Side-chain swaps in a minibinder against MutT

The target is the DNA mismatch repair protein MutT from Bacillales.

Target sequence: MEEWRGAAGVCINEKSELLMVLQGAPDERRTWSVPSGGKELNETFEDCCMREIEEETGYKTEIIKKMKVKKRKYEEYNISAEVHYFLVKIIGGTRSIQDPDQLIHGIAWKNVQEIKELELSFPEDREFLIECIMK

Starting binder sequence: MSIYRLIYEAFEEGMDPVEVYRRAFRIVEDEPLEVRRVARRALRRALEERGLSLEEIEEKVRSLN

Co-folded model of the target and the binder:
């Protein structure tokens, strides 16, 4: 069983906008998501979250709280996925893509109306993300 | 069948590394992001076993687009 273990950061500004990135490998359709990525050995899910946000957006963040853990199975490929979502706040850094994988092509703050229409990397998260903004 | 096995078999058939890359992504193009990222990780593993860099292969793929 191949495992995907990762973390994602939910960052909302004072204008009720969500920090999002546009991503895609070569040959992939580019889609929007909150900053996220795969966990490395010897780091916590919290560390993974903060590291991925900095790599993908340039912002340094701190964890406010864990929001949820999403688990999925893809039986056709014998893959299981486990992604931890954290509420975070920006504490420093400057907007910059430093992604060593060269998967990130844009950074933007998106409001609820935009999120309703965006092509998302994880379409099943749409309602969750809107709910996070409107809390 | 595992995505790594599919990639490995393409290399065993003598397929060019760029073609292996493109074929792997075509197979998973309609799958969720996590599946596509597992495929990319499998590609990295298979390429590194053969002394090749995923980043260099992706640069070549970008130049073809």

All structures and binding outcomes here come from prediction, and none has been measured.

Binder R40, in helix 3, forms a salt bridge and a backbone hydrogen bond with target D101 and rests against D101 and L103. Might the R40->W variant be expected to bind more poorly than its parent, the best design so far?

Prediction: Yes, much poorer binding is expected, and the parent stays. The variant cannot be placed on the target with confidence, so its contacts are unknown. A bulky, neutral ring is probably a poor substitute for a positive charge beside an aspartate.

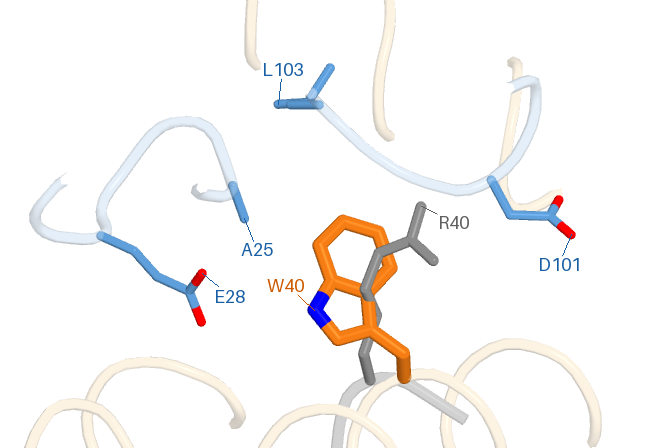
R40->W near target A25, E28, D101 and L103, with the old side chain gray, the new one orange and target residues blue. The close-ups each come from a single predicted structure, whose polar contacts are dashed; some don't hold up in repeat predictions, and the text doesn't count them.

Binder I27, in helix 2, only grazes target Y77. Does I27->T leave the binder binding better or worse?

Prediction: Neither; computed binding looks about equal, and the swap is dropped. T27 gains a backbone hydrogen bond with Y77, but the side chain itself seems to matter little.

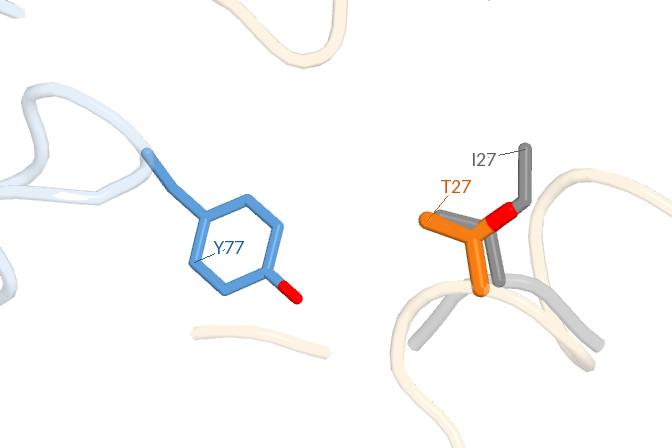
I27->T beside target Y77.

Binder L33, early in helix 3, lies against target Q23, S121 and F122. Would the L33->Y variant be preferred over the parent for engaging the target?

Prediction: Yes, it is predicted to bind better and becomes the parent. Y33 keeps those contacts and adds a hydrogen bond to Q23. Tyrosine plausibly suits this mixed patch by offering both an aromatic surface and a polar tip. Elsewhere, binder Y4 meets target E2, while binder R37 gives up its hydrogen bond to Q23, and binder R36 and R40 lose packing against target E28 and D101, respectively.

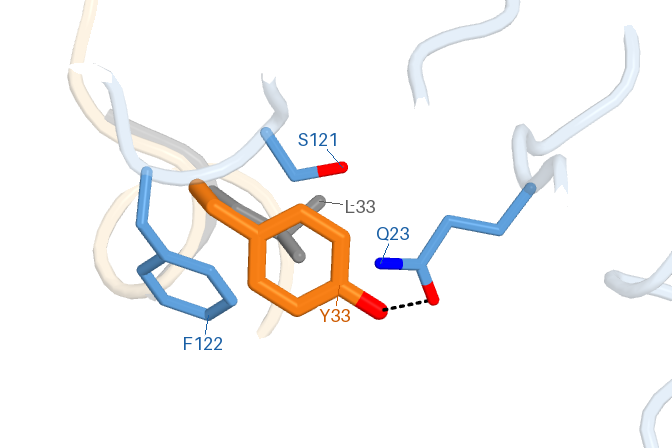
L33->Y among target Q23, S121 and F122.

Binder M1, at the chain's start, brushes target E76 and Y77, and binder F25, in helix 2, covers target A25, D27 and E28. Does M1->R/F25->M raise binding?

Prediction: It doesn't; modelled binding is flat, and neither swap is kept. R1 only skims E76, and M25 retains contact with E28 alone. The broader reach of the phenyl ring appears dispensable, at least in this pairing.

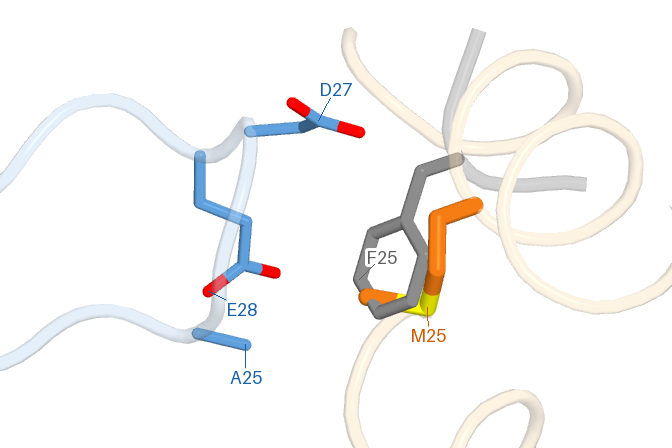
F25->M with target A25, D27 and E28.

Does M1->R alone, replacing the binder methionine that brushes target E76 and Y77, damage the interface?

Prediction: No, binding is expected to hold, and the parent is unchanged. R1 hydrogen-bonds to E76 backbone to backbone. That bond needs no particular side chain, and no salt bridge forms, which may be why the added charge brings nothing.

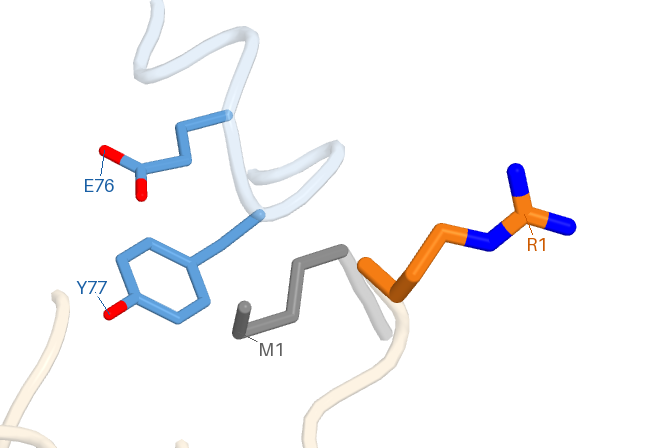
M1->R near target E76 and Y77.

If we make I27->L, at the binder position that grazes target Y77, do we lose affinity?

Prediction: No, predicted affinity is kept, though the swap is not adopted. L27 is just as marginal to Y77. With threonine also tolerated, this position seems to lie at the fringe of the interface.

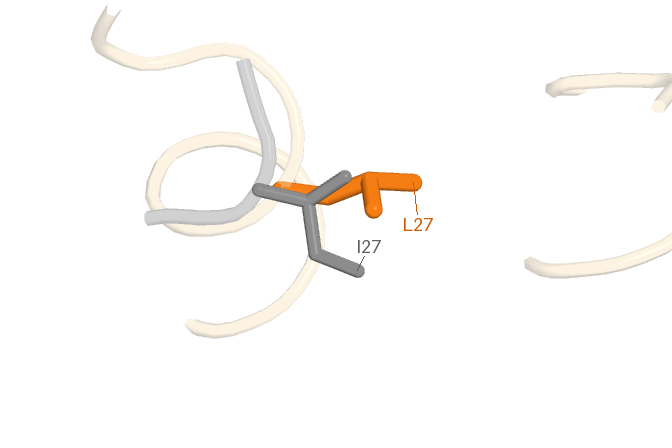
I27->L, with no target residue close enough to be drawn.

Binder R22, in helix 2, forms a salt bridge with target D27. Might the R22->K variant be expected to bind more poorly?

Prediction: Yes, poorer binding is expected, so R22 stays. K22 hardly reaches D27. Positive charge alone seems insufficient, and arginine's longer reach and forked tip probably make the pairing possible.

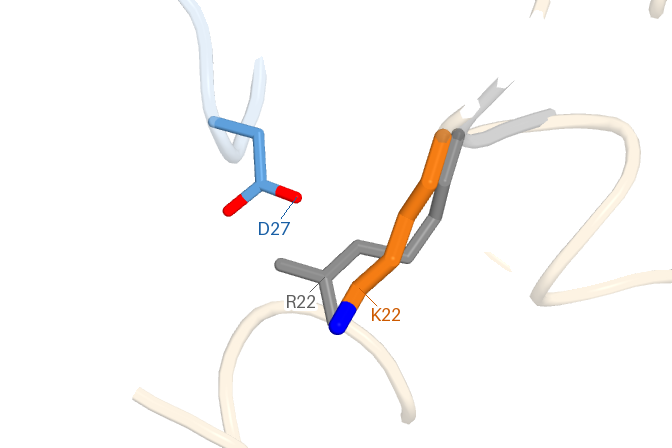
R22->K facing target D27.

Does R22->M, replacing that same binder partner of target D27, leave binding better or worse?

Prediction: Far worse, as computed, and the swap is discarded. M22 makes only glancing contact with D27, and binder N65 loses its hydrogen bond to that residue. Lysine at least keeps a positive charge near the aspartate, which may explain why methionine costs more.

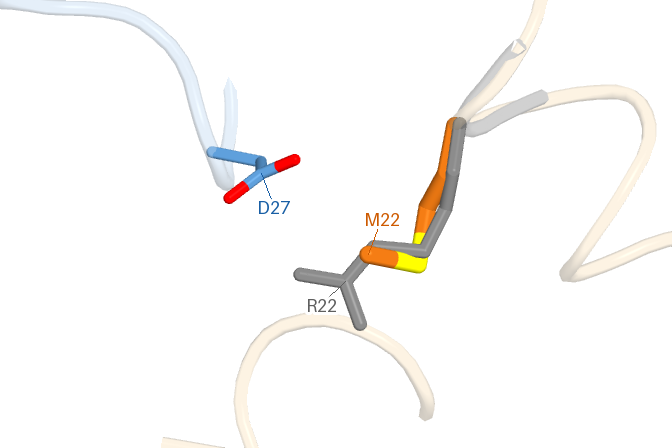
R22->M facing target D27.

Binder F25 covers target A25, D27 and E28, while binder A42, in helix 3, has no lasting target contact. Would the F25->M/A42->M variant be preferred over the parent?

Prediction: No; neither is predicted to bind better, and the parent stands. M25 again touches only E28. M42 reaches target E2, but binder Y4 loses its contact there, so the changes may simply offset each other.

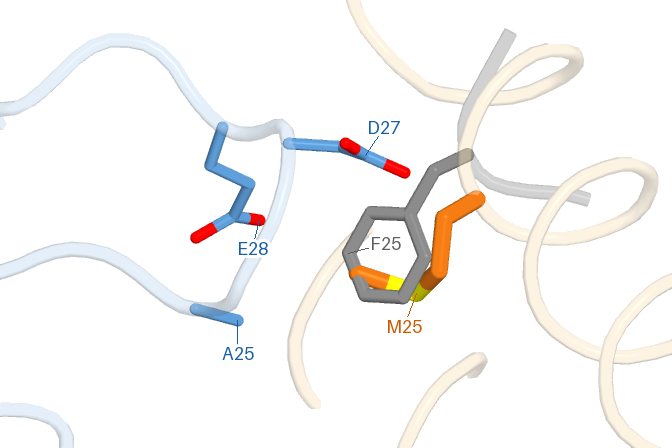
F25->M next to target A25, D27 and E28.

Binder V38, in helix 3, sits against target E2, W4 and I79. Does V38->E raise binding?

Prediction: It doesn't; computed binding is flat, and V38 remains. E38 still touches E2 and I79, but leaves W4 and brings a like charge near E2. Binder R22, R36 and R41 gain packing against the target, while binder Y4, E34 and R37 lose some. This reshuffling might offset the repulsion, but the contacts give no clear explanation.

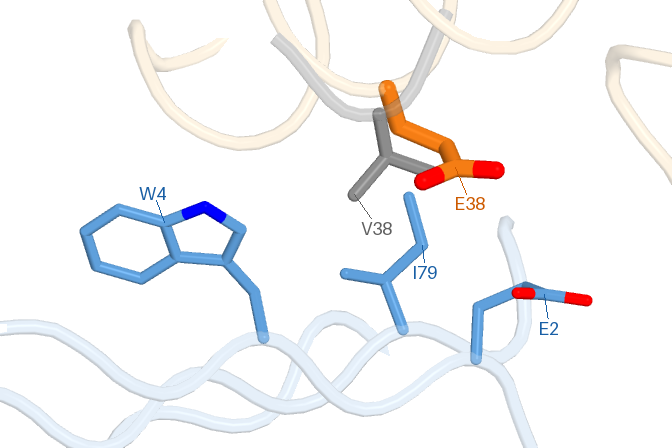
V38->E among target E2, W4 and I79.

Binder E29, in a loop, makes no lasting target contact, and binder E55, in helix 4, sits near the like charge of target D101. Does E29->A/E55->Q damage the interface?

Prediction: No, it is predicted to benefit binding, and both swaps enter the parent. A29 stays clear of the target, and Q55 only brushes target P100. Binder R40 regains packing and a salt bridge with D101. Relieving repulsion near D101 is a plausible cause, but both swaps remove negative charge against an acidic surface, and neither is tested alone.

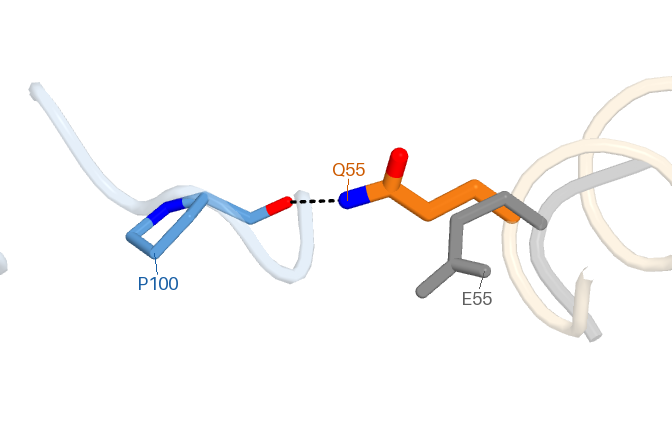
E55->Q near target P100.

Binder E34, in helix 3, lies against target W4, Y74, A81 and F122, hydrogen-bonds to Y74 and sits near the like charge of E124. Binder R40 pairs with target D101 and touches L103. If we make E34->P/R40->L, do we lose affinity?

Prediction: Yes, predicted affinity falls, and both swaps are dropped. P34 still touches Y74, A81 and F122 but loses W4 and the hydrogen bond, and L40 keeps only L103. Binder Y21 gains contact with target D27, while binder V38, R62 and N65 lose contacts. The missing polar bonds probably matter, though the cost cannot be assigned to either swap.

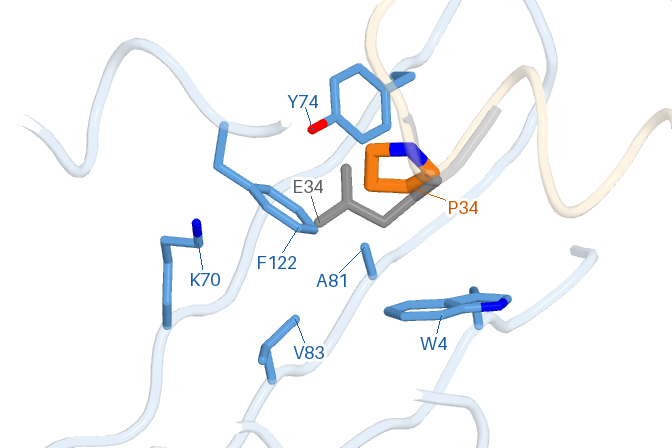
E34->P amid target W4, K70, Y74, A81, V83 and F122.

Binder E58, in helix 4, rests on target P26. Might the E58->K variant be expected to bind more poorly?

Prediction: Yes, much poorer binding is expected, so E58 stays. K58 leaves P26 and hydrogen-bonds to the backbone of target D101. Binder R37 and R41 gain packing, but binder R22 loses its salt bridge to target D27, and binder F25 comes off target A25 and E28. The swap seems to unsettle the hold on that loop, so adding positive charge is no general recipe here.

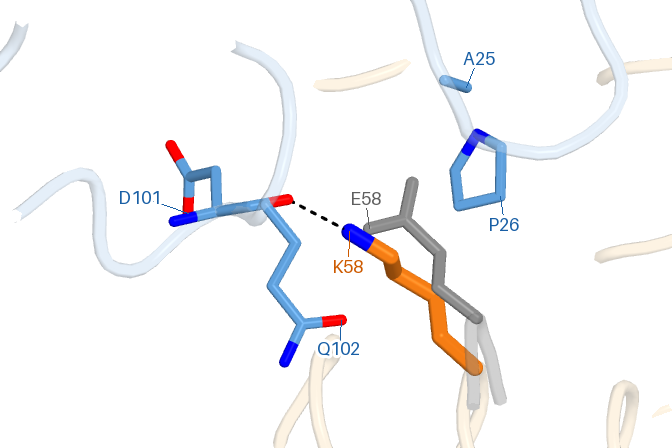
E58->K with target A25, P26, D101 and Q102.

Binder E34 hydrogen-bonds to target Y74 and also lies against W4, A81 and F122, near E124. Does E34->G leave binding better or worse?

Prediction: Worse, as modelled, and the parent is retained. G34 merely grazes F122. Binder R37 loses contact with target W4, and binder R36 comes near the like charge of target R29. Glutamate's packing and hydrogen bond apparently outweigh any repulsion from E124, and glycine may also loosen the helix.

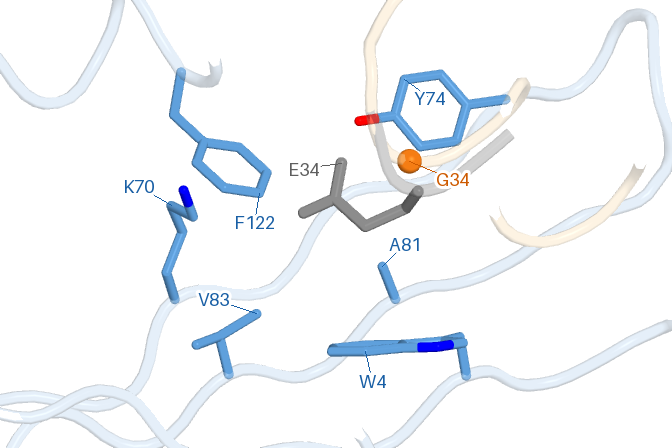
E34->G amid target W4, K70, Y74, A81, V83 and F122.

In the current parent, binder M1 shares a backbone hydrogen bond with target E76 and lies against Y77. Would the M1->R variant now be preferred?

Prediction: No; neither is expected to bind better, so M1 stays. R1 keeps the backbone bond and gives up Y77, again suggesting that this side chain counts for little.

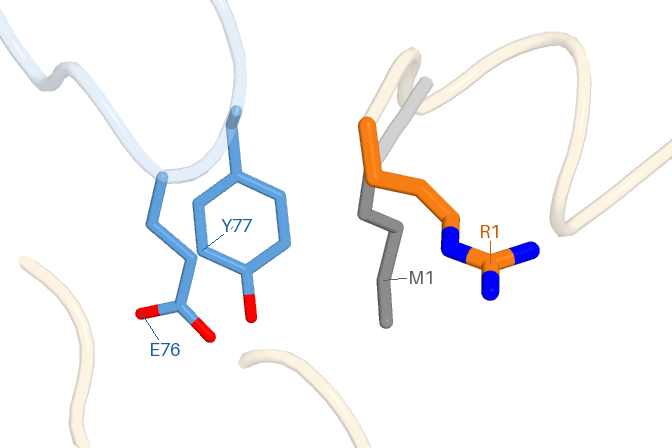
M1->R beside target E76 and Y77.

Binder L47, in helix 3, has no lasting contact with the target. Does L47->F raise binding?

Prediction: It doesn't; predicted binding is flat, and the swap is set aside. F47 also stays off the target, so the larger ring presumably has nothing to add to the interface.

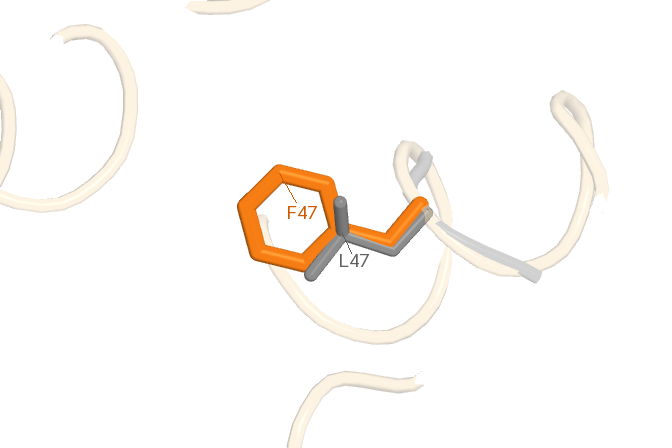
L47->F, with no target residue near enough to be drawn.

Binder R40 forms a salt bridge with target D101 and rests against D101 and L103. Does R40->N damage the interface?

Prediction: Yes, binding is predicted to suffer badly, and R40 stays. N40 holds no steady contact with the target. Asparagine is polar but short and neutral. Together with the tryptophan and leucine variants, this suggests that the site needs both reach and positive charge.

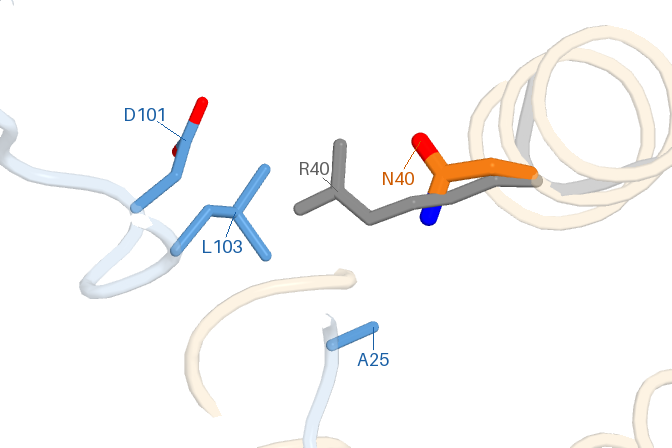
R40->N near target A25, D101 and L103.

The best design overall carries E29->A/L33->Y/E55->Q. It is predicted to bind far better than the starting binder, with a confidently modelled interface.

Final binder sequence: MSIYRLIYEAFEEGMDPVEVYRRAFRIVADEPYEVRRVARRALRRALEERGLSLQEIEEKVRSLN

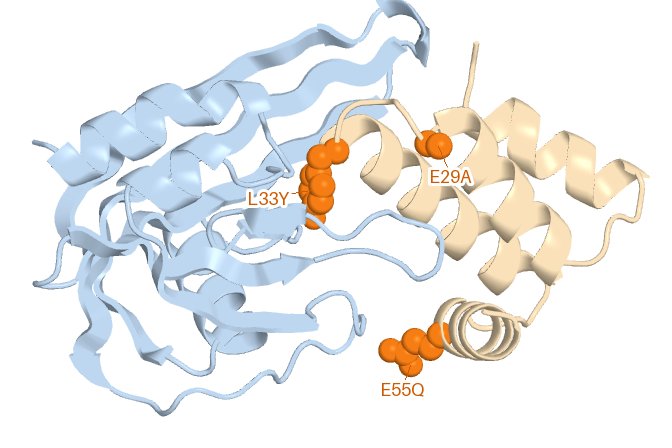
The final complex, with the target pale blue, the binder pale orange and side chains that differ from the start as orange spheres.

The predictions favor a binder that meets this target's acidic loops with well-placed arginines, above all binder R40 against target D101 and binder R22 against target D27. Binder R36 and R37 also pair with target E28, R41 with E2 and R44 with D101, though none of these is swapped. Binder I3, V28, E31 and V35, likewise untested, gather around target Y77.

The predictions also favor tyrosine at binder position 33, against target Q23 and F122, and glutamate at 34, filling the space by target W4 and bonding to Y74. Glutamate is preferred over lysine at 58, beside target P26, and neutral residues at 29 and 55 are favored as a pair. Binder positions 1, 25, 27, 38, 42 and 47 tolerate the swaps tried without predicted gain. The changes to avoid are replacing R22 or R40, stripping the side chain from position 34, and reversing the charge at 58.